The target is a bacterial lactoylglutathione lyase.

Target sequence: MNSYVEHANITVTNLDNAILFLQTAMPEFVVRGKGYSDDHGWCHLGTNTSYIALQEVVINKAVERIPFRQLGVNHIGFVVTDAEKAASRLREAGYQEVSFDKTHPARKRAYFLDSDGNEWEFIEYLTDTIASRNDYLL

Starting minibinder sequence: MRKEISKEMEDFLKRYAAYIVLFLIGHINPEKKTKEFIKKRNELKEEFFDNYDEMLKKNGLDEDDEEDFKLFADIMDDAYDEVYKELKKEL

The two are predicted to dock like this:
């Protein structure tokens, strides 16, 4: 087995709201592990081999998350079966759409902001050829 | 289809989809969050987490198996759309 990205860990202002955002796009992403301390909760969504770790934090000062304008994560992407459906669900829920890129013949990519301003990508691949999906130049 | 999912499992997943949609409704329309609404929503959440592992085992499903997870995901996707369509009319 080769090395791969198993999870990302991010902070959110409200655990239930972050879970709701992800489950609106991907209802199959159930909570697998969770815990609570006195002041904050955490959970894992996804599979044992690929998941998002959410950590709730209490913020005394509002700090806007502005992708591509701050050091750190710009967005986190998920492969989905139907990017149009994920986008439609998030749109109907009132989440802010950043873009929906359908220009590449092998994929569709929907970009949305959650309630904290974190950016999430939902990508559908239109080809079975894995090399076309993940073409890395070394 | 390689595996058939019991009606009991489908109904179980529909109840979890109802939790997701009720939480979404309360998020979009905070005035809907009466004590009764919140109680019903939370009961569905608790039912799911209390019984999920046993329901997988009873139905011979392994969420870490690629084929089983795909079947699970298809059922959840359909359940979400069905429940959303029904509950959206009450918004």
């Amino acid at each position: 087995m080769n090395s791969y990205v198993e999870h990302a860990n991010i902070t959110v202002t409200n655990l239930d709201n972050a879970i709701l955002f992800l489950q609106t796009a991907m209802p199959e992403f159930v909570v697998r592990g969770k815990g609570y301390s006195d002041d904050h909760g955490w959970c894992h969504l996804g599979t044992n081999t690929s998941y998002i770790a959410l950590q709730e934090v209490v913020i005394n000062k509002a700090v806007e998350r502005i992708p591509f304008r701050q050091l750190g994560v710009n967005h986190i992407g998920f492969v989905v079966t139907d990017a149009e459906k994920a986008a439609s669900r998030l749109r109907e829920a009132g989440y802010q759409e950043v873009s929906f890129d359908k220009t590449h013949p092998a994929r569709k990519r929907a970009y949305f902001l959650d309630s904290d301003g974190n950016e999430w990508e939902f990508i559908e691949y239109l080809t079975d050829t894995i090399a076309s999906r993940n073409d890395y130049l070394l | 289809m390689r595996k058939e999912i019991s009606k009991e499992m489908e109904d179980f997943l529909k109840r979890y989809a109802a939790y997701i949609v009720l939480f979404l409704i309360g998020h979009i329309n905070p005035e809907k969050k009466t004590k009764e609404f919140i109680k019903k929503r939370n009961e569905l959440k608790e039912e799911f987490f209390d019984n999920y592992d046993e329901m997988l085992k009873k139905n011979g499903l392994d969420e870490d198996d690629e084929e089983d997870f795909k079947l699970f995901a298809d059922i959840m996707d359909d359940a979400y759309d069905e429940v959303y369509k029904e509950l959206k009319k009450e918004l």

Every structure and every verdict on binding here comes from prediction, not measurement.

## Variant 1: Asp81Phe

Asp81, in helix 3 of the binder, forms salt bridges with target Lys85 and Arg89. Swapping it for phenylalanine is computed to be strongly unfavorable. The binder can no longer be placed reliably, probably because an uncharged ring cannot pair with these basic side chains. The starting design remains the parent sequence.

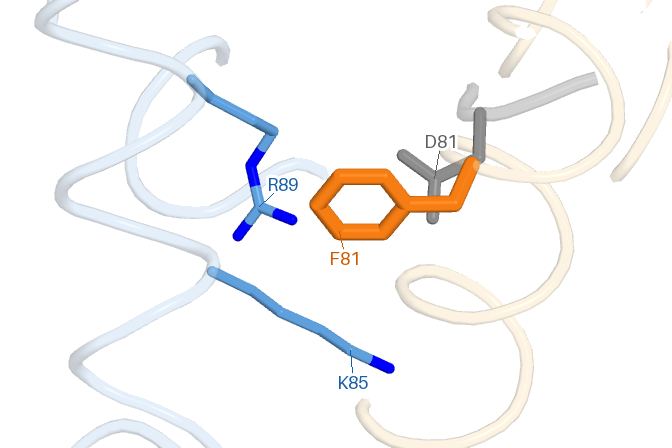
Asp81Phe beside target Lys85 and Arg89, with the old side chain gray, the new one orange and target residues blue. Dashes in these pictures mark polar contacts in a single prediction; only those that persist from model to model count as bonds in the text.

## Variant 2: Tyr80Arg

The binder's neighboring Tyr80 rests against target Pro27 and Arg89. With arginine here, predicted affinity is far lower, and tyrosine stays. No trustworthy binding geometry emerges, but the swap plausibly costs a packing surface while bringing positive charge up to Arg89.

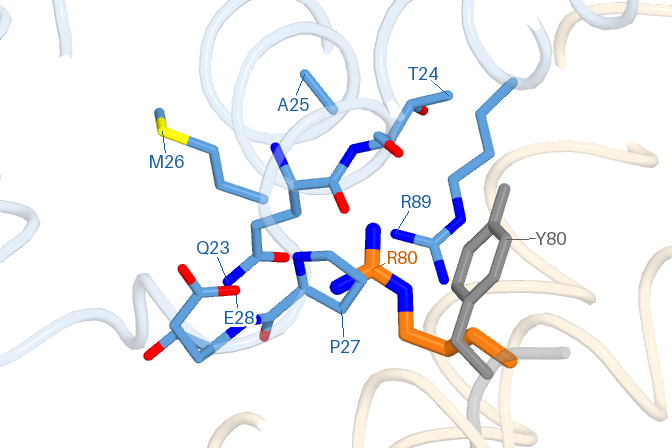
Tyr80Arg laid onto the parent's pose, with target residues including Pro27, Glu28 and Arg89.

## Variant 3: Ile20Lys

In binder helix 1, Ile20 touches target Gln23. Computed binding goes down sharply when it becomes lysine, so the swap is dropped. Lys20 still meets Gln23 and adds a hydrogen bond to the backbone of target Pro27, while binder Asp77 loses its backbone hydrogen bond to target Arg89. The new bond may not repay the cost of partly burying a charge.

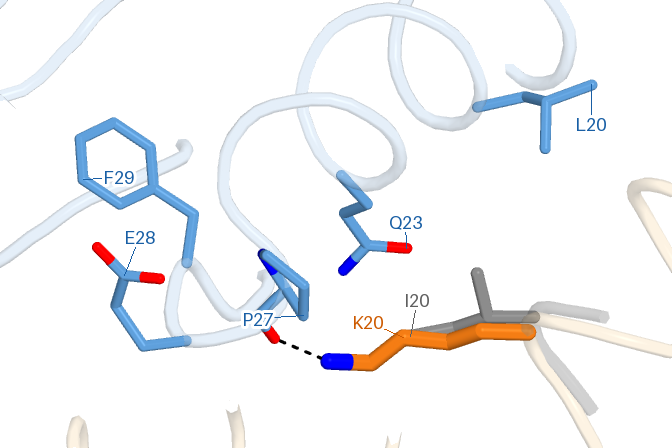
Ile20Lys with target Leu20, Gln23 and Pro27.

## Variant 4: His27Tyr

Further along helix 1, His27 lies against target Leu20. Tyrosine in its place is predicted to be advantageous, and joins the parent sequence. The larger ring keeps Leu20 and also reaches target Asn17 and Tyr95, so broader coverage of this partly nonpolar patch is the likely benefit.

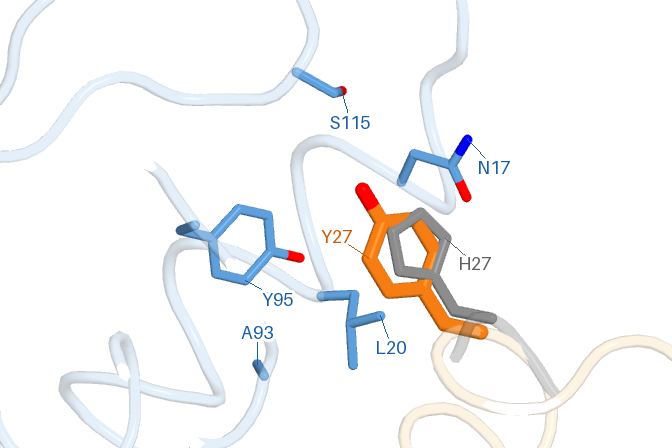
His27Tyr with target Asn17, Leu20 and Tyr95.

## Variant 5: Ile28Pro

Proline replaces Ile28, a helix 1 residue in contact with target Ala93. The variant is expected to be a much weaker binder and is set aside. Its position on the target is uncertain. Proline lacks the amide hydrogen used in helical bonding, so it may distort the segment that presents binder Tyr27.

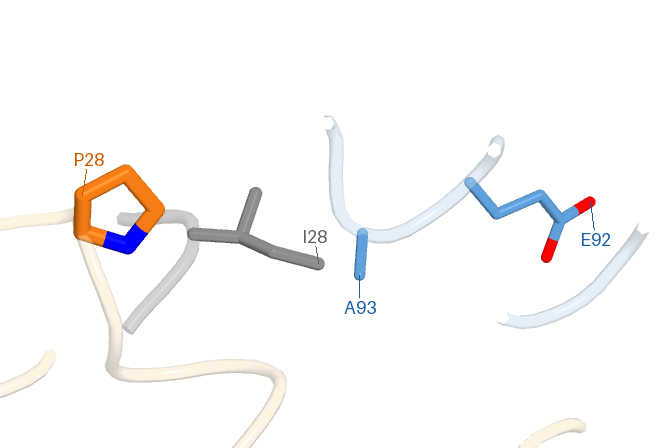
Ile28Pro laid onto the parent's pose, near target Glu92 and Ala93.

## Variant 6: Phe23Asn

Phe23 of helix 1, which leans on target Asp16 and Leu20, becomes asparagine. Predicted affinity is higher, and the swap is carried forward. Asn23 only grazes Leu20, so the contacts do not explain the gain. One possibility is that a small polar group suits the surroundings of charged Asp16 better than a bulky nonpolar ring.

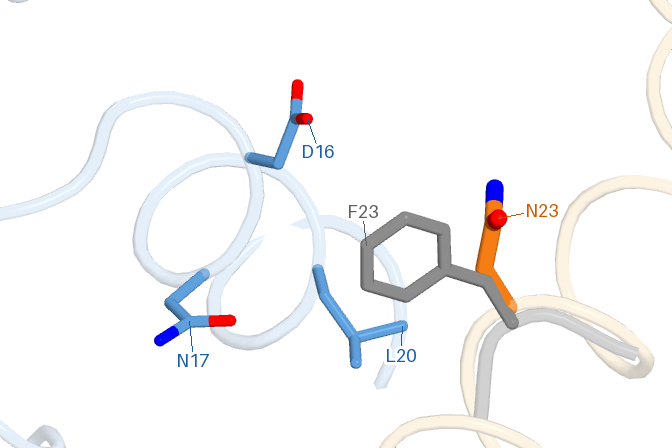
Phe23Asn with target Asp16, Asn17 and Leu20.

## Variant 7: Lys70Arg

Lys70 in helix 3 has no lasting contact with the target. Changing it to arginine leaves computed binding about level, and the parent keeps lysine. Arg70 finds no steady partner either, although binder Tyr84 now settles against target Glu92. Little change is reasonable for a swap that preserves charge outside the contact surface.

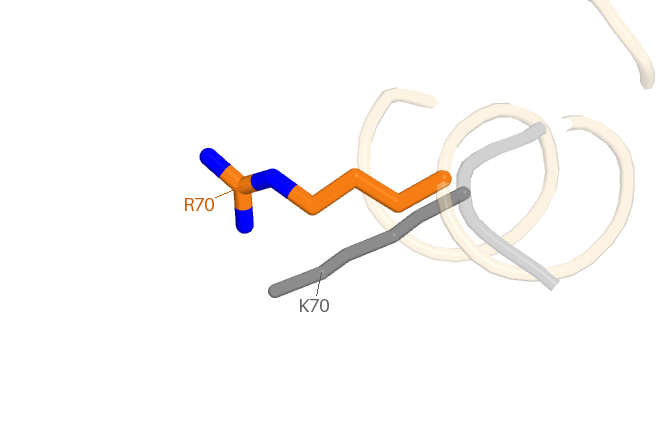
Lys70Arg, with no target residue close enough to draw.

## Variant 8: Phe69Met

The ring of Phe69, also in helix 3, sits against target Glu28 and Thr47. Methionine is predicted to be tolerated, without a gain, and is not adopted. It makes no persistent contact, and the nearby binder loop loosens: Glu63 stops packing against target Arg32, and Asp64 loses its packing with target Asn48 and its hydrogen bond to that residue's backbone. These contacts apparently contribute little.

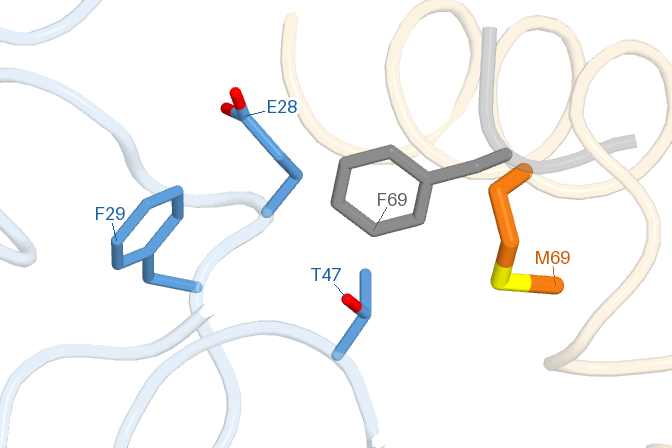
Phe69Met with target Glu28, Phe29 and Thr47.

## Variant 9: Phe49Trp

In binder helix 2, Phe49 touches target Val31. Enlarging it to tryptophan is computed to be neutral, so phenylalanine remains. Trp49 meets the same valine and gains no other partner, which suggests that the extra ring area goes unused.

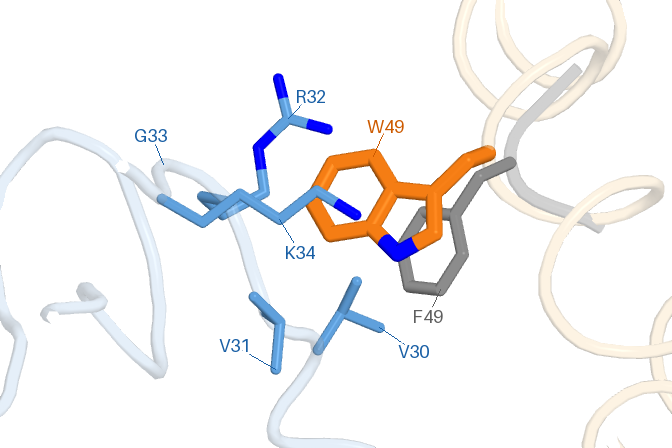
Phe49Trp beside the target stretch from Val30 to Lys34.

## Variant 10: Glu63Asp

Glu63, in the loop between binder helices 2 and 3, lies along target Arg32 and forms a salt bridge with it. Predicted affinity is essentially unchanged with aspartate, and the parent sequence stands. The shorter side chain gives up the packing but holds the salt bridge, so length seems unimportant here.

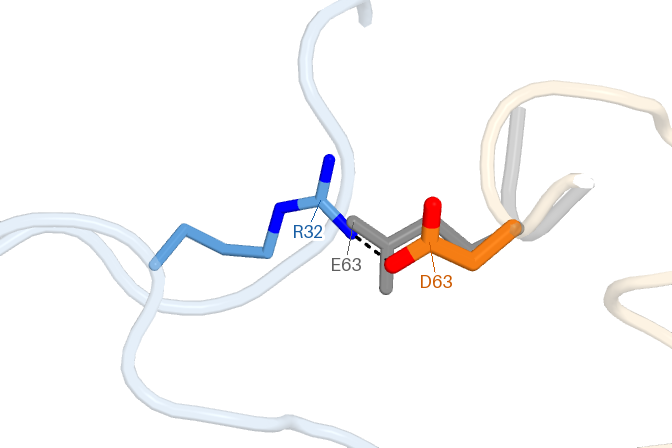
Glu63Asp with target Arg32.

## Variant 11: Leu24Met

Leu24 of helix 1 makes nonpolar contact with target Leu20 and Ala93. The methionine variant is expected to bind about as well as the parent and is not retained. Met24 keeps these partners and adds target Thr24 and Tyr95.

Helix 3 also changes its contacts. Target Lys85 pairs with binder Asp78 instead of Asp77 and Asp81, while Asp77 hydrogen-bonds to target Thr81 and approaches the like charge of target Glu28. The gains and losses may cancel.

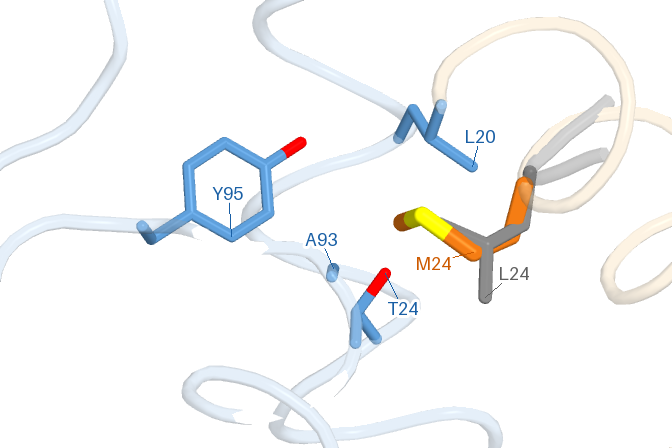
Leu24Met with target Leu20, Thr24, Ala93 and Tyr95.

## Variant 12: Met76Leu

From helix 3, Met76 presses against target Pro27 and Glu28. Computed binding hardly moves with leucine, and methionine is kept. Leu76 covers the same residues, though binder Ile20 slips away from target Gln23. A branched nonpolar side chain appears to serve as well as a flexible one.

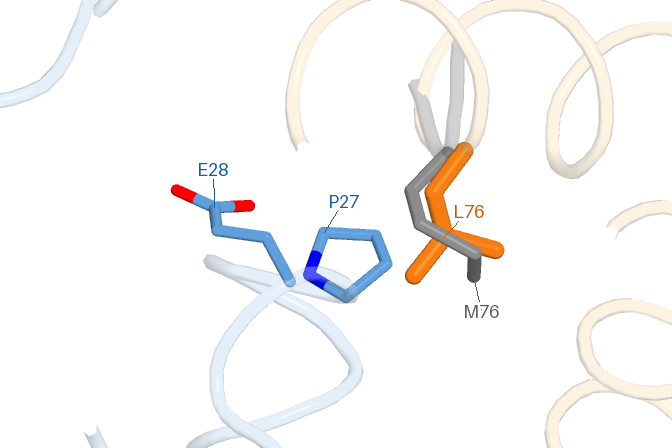
Met76Leu with target Pro27 and Glu28.

## Variant 13: Met76Ser

The same Met76, on target Pro27 and Glu28, now becomes a small polar serine. This swap is predicted to be tolerated but no better, leaving the parent as it is. Ser76 touches only Glu28. Binder Asp77 loses its salt bridge to target Lys85 and nears Glu28, and binder Glu63 no longer lies along target Arg32. Taken with the leucine result, this implies that position 76 does not need nonpolar bulk.

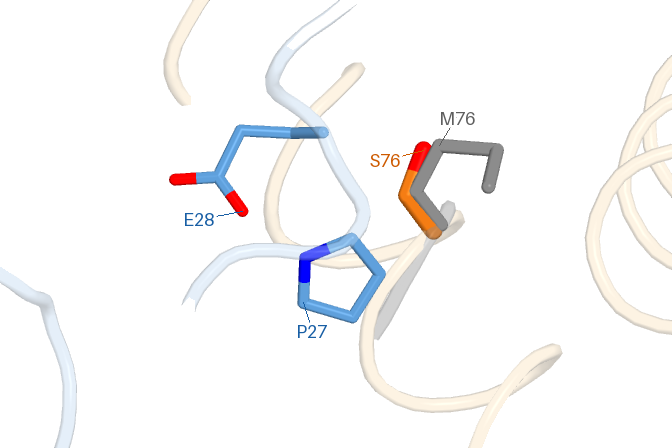
Met76Ser with target Pro27 and Glu28.

## Variant 14: Ala73Tyr

Tyrosine replaces Ala73, whose methyl group in helix 3 meets target Glu28. The swap is predicted to be severely damaging and is discarded. Tyr73 touches Glu28 and target Thr81, and binder Tyr16 gains contact with target Val30, so the contacts alone do not account for the drop. A large ring may crowd a place where the helix runs close to the target.

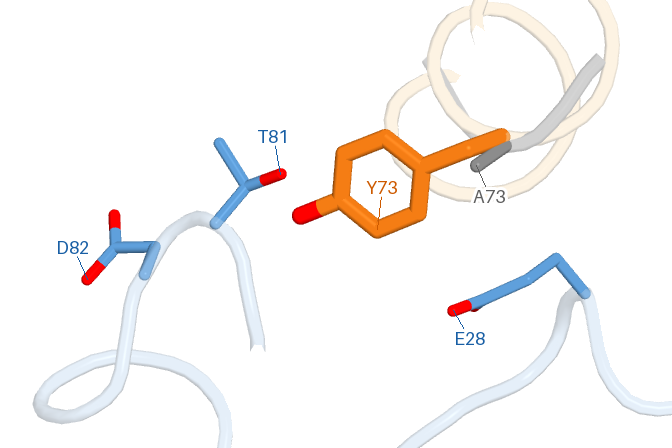
Ala73Tyr with target Glu28, Thr81 and Asp82.

## Variant 15: Asp77Ser

Asp77 in helix 3 forms salt bridges with target Lys85 and Arg89, plus a backbone hydrogen bond to Arg89. Serine here is computed to be favorable and enters the parent sequence. Ser77 preserves the backbone bond and also hydrogen-bonds to Arg89 through its hydroxyl. Binder Asp78 takes over the pairing with Lys85, while binder Phe49 leaves target Val31.

The basic residues thus still have partners. The gain may come from removing a negative charge that, in some earlier variants, strays close to target Glu28.

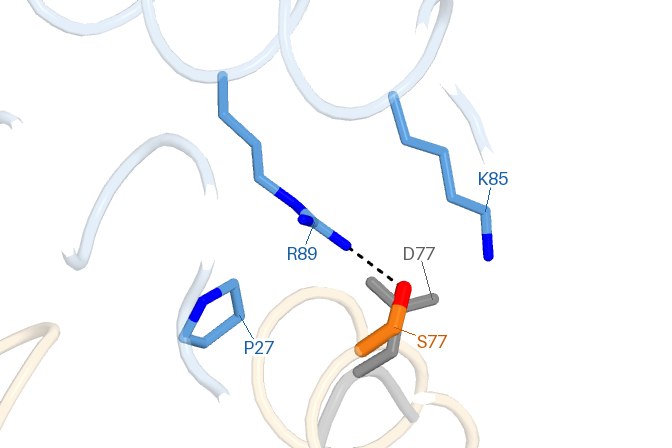
Asp77Ser with target Pro27, Lys85 and Arg89.

## Variant 16: Asp78Glu

Asp78 of helix 3, now paired with target Lys85, is lengthened to glutamate. Predicted affinity stays about the same, and aspartate remains. Glu78 has no stable target contact, so this salt bridge seems dispensable, perhaps because binder Asp81 also engages Lys85.

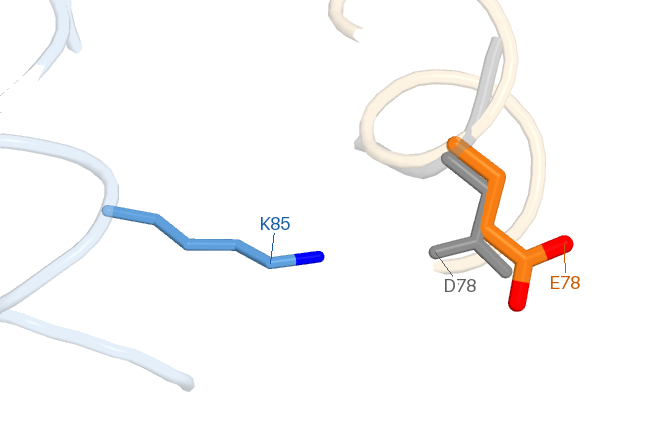
Asp78Glu with target Lys85.

## Variant 17: Glu67Asp

Early in helix 3, Glu67 makes no sustained contact with the target. Shortening it to aspartate is computed to make little difference, and the swap is not kept. Asp67 is likewise unengaged and carries the same charge, which probably explains the result.

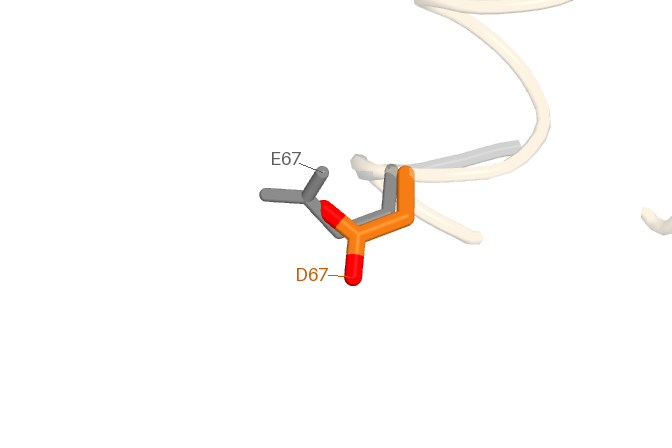
Glu67Asp, with no target residue near enough to show.

## Variant 18: Tyr80Phe

This swap removes the hydroxyl from Tyr80, the helix 3 ring that rests on target Pro27 and Arg89. Computed binding holds roughly steady, so the parent keeps tyrosine. Phe80 retains these partners and adds target Thr24, which binder Leu24 also reaches, and binder Lys88 forms a salt bridge with target Glu92. Set beside the arginine variant, this suggests that the uncharged ring matters and the hydroxyl does not.

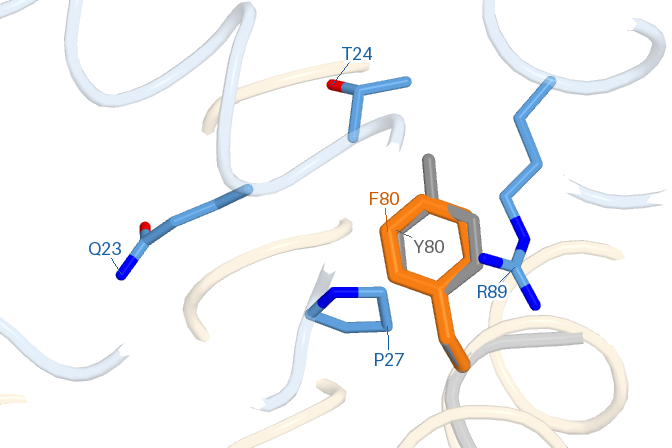
Tyr80Phe with target Gln23, Thr24, Pro27 and Arg89.

## What the target wants

The best design carries Phe23Asn, His27Tyr and Asp77Ser, and its predicted affinity is far higher than that of the starting design.

Final sequence: MRKEISKEMEDFLKRYAAYIVLNLIGYINPEKKTKEFIKKRNELKEEFFDNYDEMLKKNGLDEDDEEDFKLFADIMSDAYDEVYKELKKEL

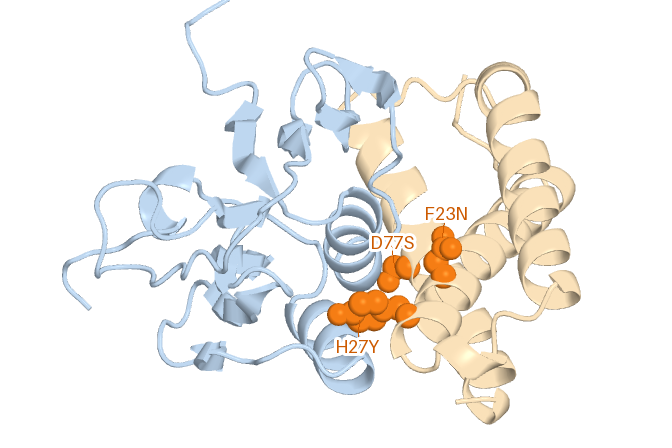
The whole final complex, with the target pale blue, the binder pale orange and the side chains changed by Phe23Asn, His27Tyr and Asp77Ser as orange spheres.

The predictions favor a binder that grips this target through helices 1 and 3. In helix 1, they favor Tyr27 spanning target Asn17, Leu20 and Tyr95, with nonpolar side chains at positions 20, 24 and 28 covering target Leu20, Gln23, Pro27 and Ala93. At binder position 23, a small polar asparagine is preferred to phenylalanine.

In helix 3, they favor a small residue at 73 facing target Glu28, an aromatic ring at 80 against target Pro27 and Arg89, and an acid at 81 paired with target Lys85 and Arg89. At 77, a neutral hydrogen-bonding serine is preferred to aspartate. Binder positions 49, 63, 69, 76 and 78 touch the target but accept the swaps tried, as do the unengaged positions 67 and 70.

The changes to avoid, according to the predictions, are positive charge at binder position 20 or 80, proline at 28, a bulky ring at 73 and a nonpolar ring in place of the acid at 81.